Side-chain swaps in a nanobody against a TonB C-terminal domain

The starting design is a nanobody that sits against loops and a short strand of its target, using all three complementarity-determining regions (CDRs) and one face of its framework. The target is a TonB C-terminal domain-containing protein from a Deltaproteobacteria bacterium. Every structure and outcome here is a computed prediction, not a laboratory measurement.

Target sequence: MKLKESLQDLGIPEQTPLSKTKEITDTNSLQRKRIAQLAGAEYNVHIRNQIKAKNMRKSSKLGGYPAEVFVRVRLKIIASGEIIEYEFINKSGFPSFDQAAELAVRNAVLDPLPQALAQNPPYIVLIRIVPQN

Starting nanobody: QVQLVESGGGLVQAGGSLRLSCAASGFTISNATAHWYRQAPGKEREWVAAIGSDGDRTHYADSVKGRFTISRDNAKNTVYLQMNSLKPEDTAVYYCNVVEKLSSIDYNQYWGQGTQVTVSA

Residues are numbered sequentially along each chain, not by an antibody scheme. The binder's Thr33, His35, Ala50, His59 and Val99 gather around the target loop running from Ile78 to Ile83. In CDR3, Lys101, Ser104 and Tyr107 follow the target strand from Ile84 to Tyr86. Framework residues Tyr37, Arg45, Trp47 and Trp111 meet the target between Pro112 and Pro121, and Glu44 forms a salt bridge with target Arg32. Each variant is made from, and compared with, the best design so far, called the reference.

1. Ala50 to Trp is paired with Ser103 to Ala. Ala50, in CDR2, rests against target Ser80, while Ser103, in CDR3, only grazes target Ile84. The modelled interface deteriorates, and the variant cannot be placed reliably. An indole ring may be too large for the space a methyl group occupied, although the two swaps are not separated.

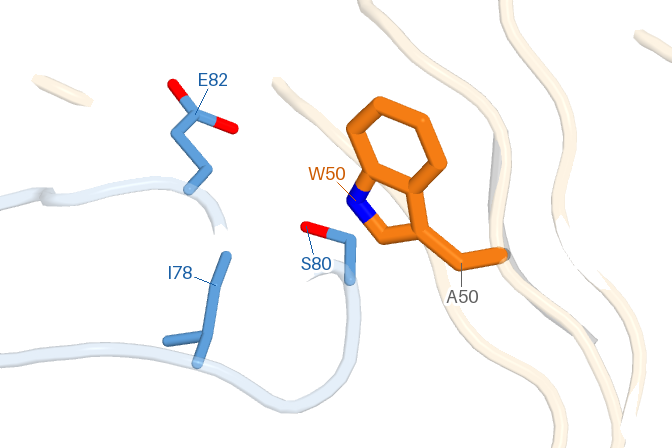
Ala50 to Trp overlaid on the reference pose, with the old side chain gray, the new one orange, and target Ile78, Ser80 and Glu82 blue. The close-ups each come from a single predicted structure, whose polar contacts are dashed; the text counts only contacts that most of the models share.

2. Ala50 to Thr alone alters the contact with target Ser80. The variant is predicted to bind more weakly and has no dependable pose. Threonine adds just a methyl and a hydroxyl, which suggests that there is little spare room beside this loop.

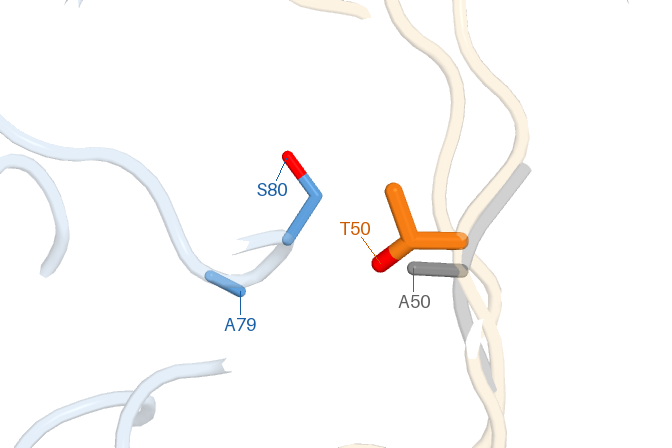
Ala50 to Thr beside target Ala79 and Ser80.

3. His35 to Tyr comes with Tyr107 to Lys. His35, in CDR1, touches target Ile78 and Ala79, and Tyr107 lies across target Lys76, Ile84 and Glu85. Predicted binding is weaker, and the new contacts are uncertain. The larger ring at 35 could crowd the loop, or lysine could be a poor substitute for an aromatic surface near the target's own Lys76.

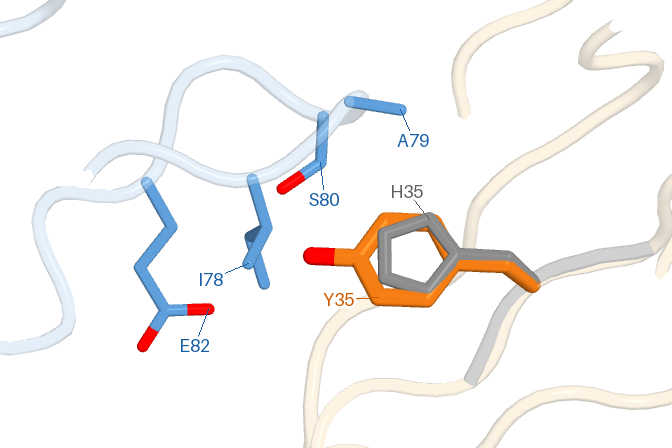
His35 to Tyr overlaid on the reference pose, with target Ile78, Ala79, Ser80 and Glu82.

4. Thr33 to Val accompanies Tyr107 to Leu. Thr33, in CDR1, contacts target Ile78 and hydrogen-bonds to target Glu82, while Tyr107 covers the strand as before. The modelled interface deteriorates, leaving no trustworthy pose. Both swaps remove a hydroxyl and one also removes a ring, so the cost cannot be assigned to either.

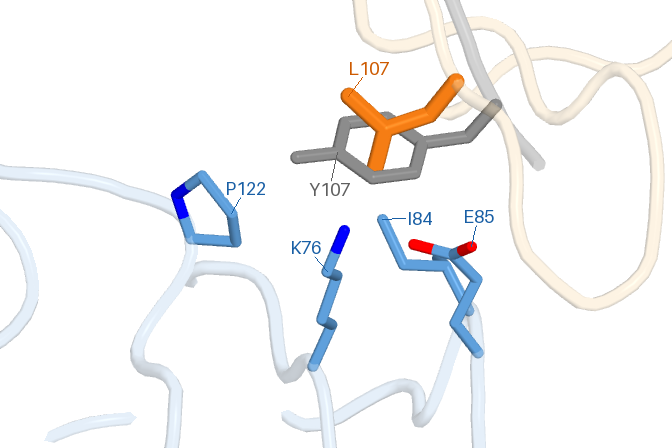
Tyr107 to Leu among target Lys76, Ile84, Glu85 and Pro122.

5. Thr33 to Ile and Ala50 to Leu change the binder's contacts with target Ile78 and Glu82, and with target Ser80, respectively. This variant is predicted to bind more weakly, and its placement is unresolved. Crowding at position 50 would agree with variant 2, though it remains an inference.

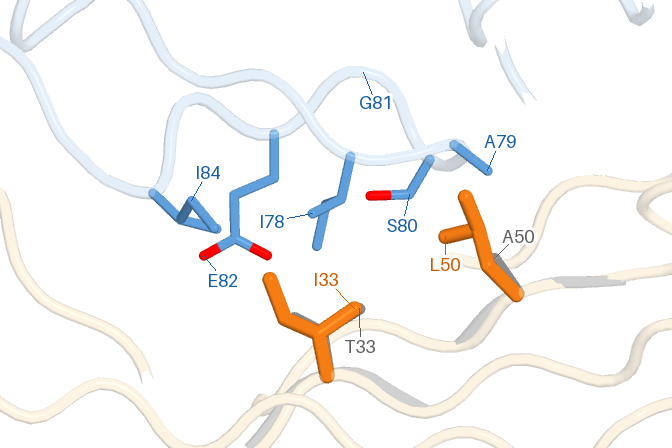
Thr33 to Ile and Ala50 to Leu overlaid on the reference pose, with target Ile78 through Glu82 and Ile84.

6. Ser53 to Ala is combined with Ile105 to Ser. Ser53, in CDR2, has no steady partner, and Ile105, in CDR3, brushes target Glu85 and Tyr86. The modelled interface improves, and both swaps enter the reference. Ala53 still makes no consistent contact, and Ser105 only skims target Glu85. A small polar residue may suit this edge better than isoleucine, but the contacts do not explain the gain.

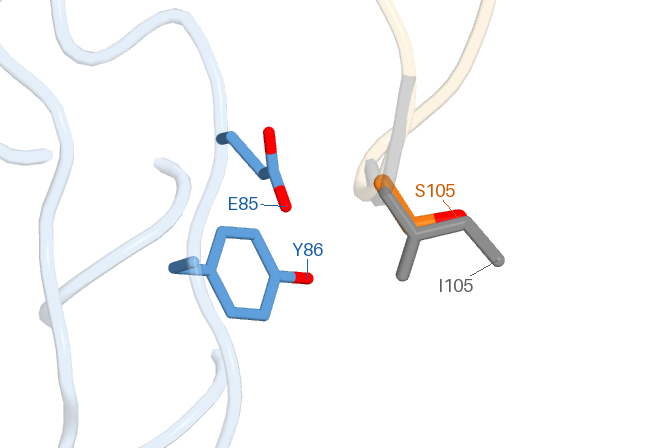
Ile105 to Ser near target Glu85 and Tyr86.

7. Thr28 to Ser trims a CDR1 residue that has no lasting contact with the target. Predicted binding is essentially unchanged, and the swap is not kept. Ser28 also lacks a partner, so the missing methyl probably matters little.

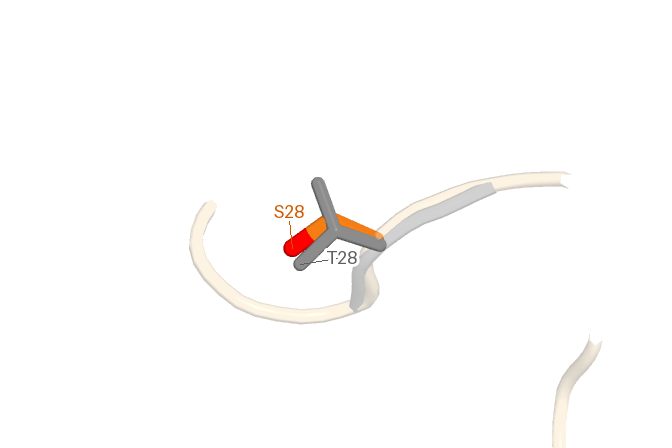
Thr28 to Ser, with the reference overlaid on the variant's pose and no target residue close enough to draw.

8. Thr28 to Ser now joins Gln109 to Asp. Thr28 lies off the interface, and Gln109, in CDR3, lightly touches target Pro121. The modelled interface deteriorates sharply, with no reliable pose. Because Ser28 alone was neutral, suspicion falls on Asp109 or on the combination. Extra negative charge may be unwelcome in a CDR3 that already carries Asp106 near target Glu85.

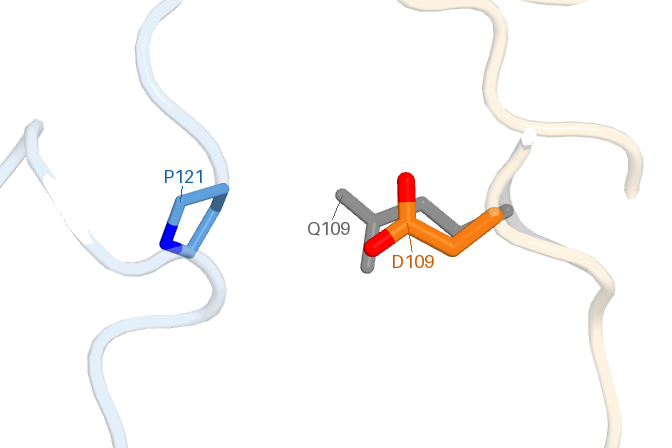
Gln109 to Asp overlaid on the reference pose, beside target Pro121.

9. Asp106 to Arg is made together with Gln109 to Asp. Both old CDR3 residues make only glancing contacts, Asp106 with target Ile84 and Glu85, and Gln109 with target Pro121. The variant is predicted to bind much more tightly and becomes the reference. Arg106 keeps the same faint contacts, and Asp109 has no steady one. Binder Trp47 trades target Pro112 for Ala118, and binder Trp111 leaves target Pro121. The contrast with variant 8 points toward Arg106, whose charge could complement target Glu85 and offset Asp109. However, it is not tested alone and shows no salt bridge to the target.

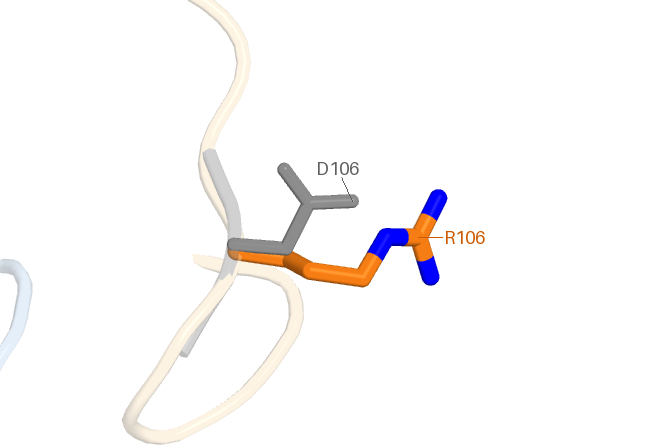
Asp106 to Arg on the binder, with no target residue close enough to draw.

10. Ser104 to His changes a residue that leans on target Tyr86 and shares a backbone-to-backbone hydrogen bond with it. The modelled interface is about as good as before, so Ser104 stays. Histidine preserves both interactions and adds a hydrogen bond to the same tyrosine's backbone. The main-chain pairing, available to either residue, is probably what counts.

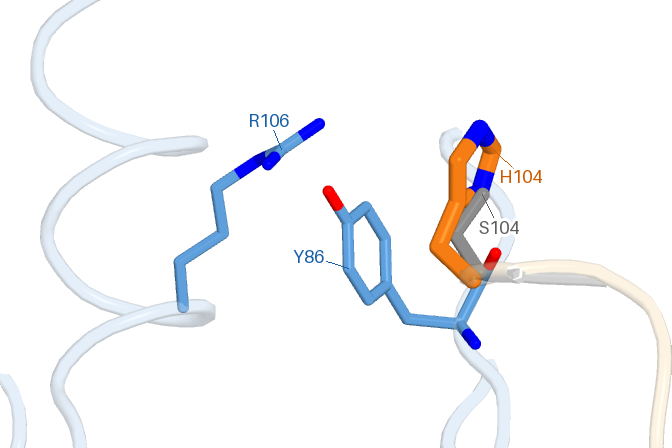
Ser104 to His beside the target's Tyr86 and Arg106.

11. Ser105 to Arg lengthens a side chain that just reaches target Glu85. Predicted binding holds level, and the reference stands. Arg105 lies against target Glu87 and forms a salt bridge with it. At an interface edge, the cost of ordering and partly dehydrating charged groups may cancel their attraction.

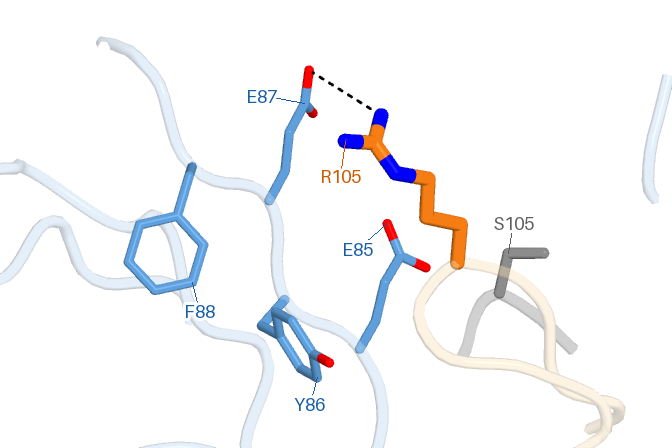
Ser105 to Arg with target Glu85, Tyr86, Glu87 and Phe88.

12. Thr33 to Leu is paired with Arg106 to Lys. Thr33 touches target Ile78 and hydrogen-bonds to target Glu82, while Arg106 grazes target Ile84 and Glu85. The variant is predicted to bind far more weakly. Leu33 touches both of threonine's partners without the hydrogen bond, and Lys106 brushes only target Glu85. Binder Lys101 gains a salt bridge to target Glu82, but binder His35 loses its contact with target Ala79 and a hydrogen bond to the backbone of target Ser80. Leucine may disturb the seating of the loop, though lysine could share the blame.

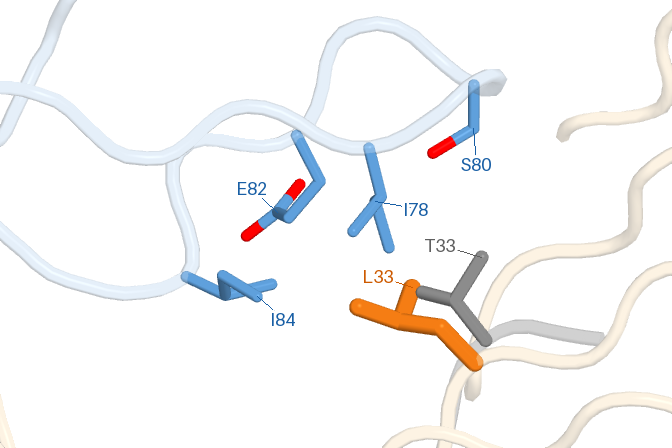
Thr33 to Leu among target Ile78, Ser80, Glu82 and Ile84.

13. Thr33 to Ile comes with Ser104 to Asn. The threonine meets target Ile78 and Glu82, and the serine pairs with target Tyr86. The modelled interface neither improves nor deteriorates appreciably, and neither swap is kept. Ile33 contacts both partners but loses the hydrogen bond, while Asn104 retains the backbone pairing and adds a hydrogen bond to target Tyr86. Unless asparagine compensates, the bond to target Glu82 is dispensable. Isoleucine branches at the beta carbon, as threonine does, and may therefore fit better than leucine.

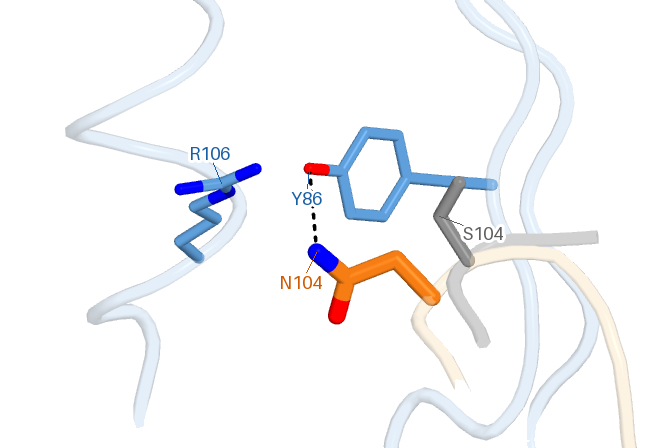
Ser104 to Asn beside the target's Tyr86 and Arg106.

14. Thr33 to Tyr accompanies Tyr107 to Gly. In the reference, Thr33 meets target Ile78 and Glu82, and Tyr107 rests on target Ile84. The modelled interface deteriorates greatly, and no convincing pose emerges. A ring at 33 could obstruct the loop, while glycine removes a packing surface and may loosen CDR3. Either could account for the loss.

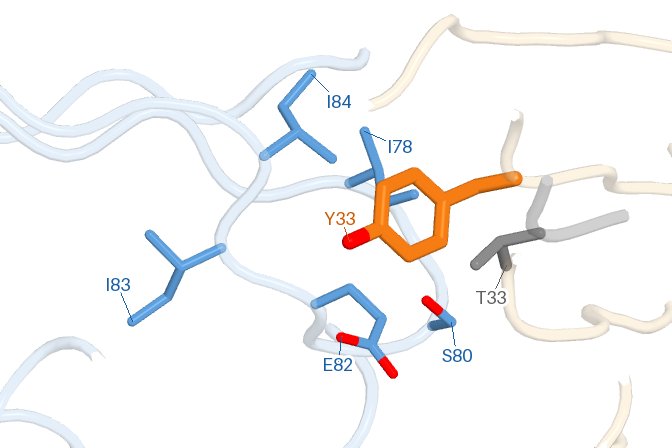
Thr33 to Tyr with target Ile78, Ser80, Glu82, Ile83 and Ile84.

15. His35 to Val replaces a ring that contacts target Ile78 and Ala79 and hydrogen-bonds to the backbone of target Ser80. The variant is predicted to bind more tightly and becomes the reference. Val35 touches only target Ala79. Binder Trp47 regains target Pro112 and hydrogen-bonds to the backbone of target Leu113, while both it and binder Tyr37 lose their contacts with target Ala118. The smaller, nonpolar side chain plausibly lets the neighbouring framework settle more favorably against the target.

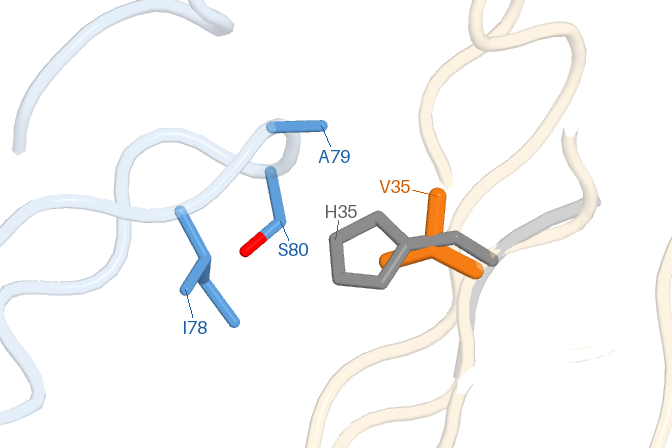
His35 to Val beside target Ile78, Ala79 and Ser80.

The best design overall is variant 15, which carries His35 to Val, Ser53 to Ala, Ile105 to Ser, Asp106 to Arg and Gln109 to Asp. Its interface is modelled with confidence, and it is predicted to bind much more tightly than the starting design.

Final nanobody: QVQLVESGGGLVQAGGSLRLSCAASGFTISNATAVWYRQAPGKEREWVAAIGADGDRTHYADSVKGRFTISRDNAKNTVYLQMNSLKPEDTAVYYCNVVEKLSSSRYNDYWGQGTQVTVSA

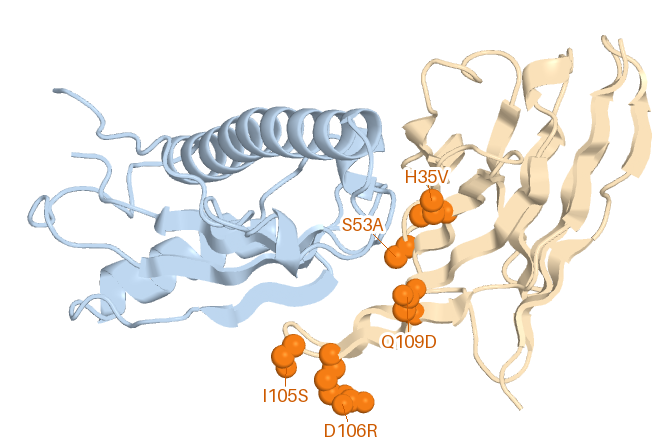
The final complex, with the target pale blue, the binder pale orange, and side chains that differ from the start as orange spheres.

Against this target, the predictions favor compact binder side chains around the loop that begins at target Ile78. These are Thr33 and Val99 on that isoleucine, Val35 on target Ala79, and Ala50 on target Ser80, flanked by binder His59. Along the strand, the favored design has Lys101 and the Tyr107 ring on target Ile84, and a backbone hydrogen bond from position 104 to target Tyr86 that Ser, His and Asn can all supply. Its framework contributes Trp47 against target Ala79, Pro112 and Gln115, Trp111 against target Pro121, and the acidic Glu44 opposite target Arg32. In CDR3, Asp109 is favored only alongside Arg106.

The predictions discourage enlarging binder position 50. Less certainly, because the swaps came in pairs, they also discourage Leu or Tyr at 33, Tyr at 35, and removing the ring at 107. Extra hydrogen bonds or salt bridges from positions 104 and 105 bring no evident predicted gain.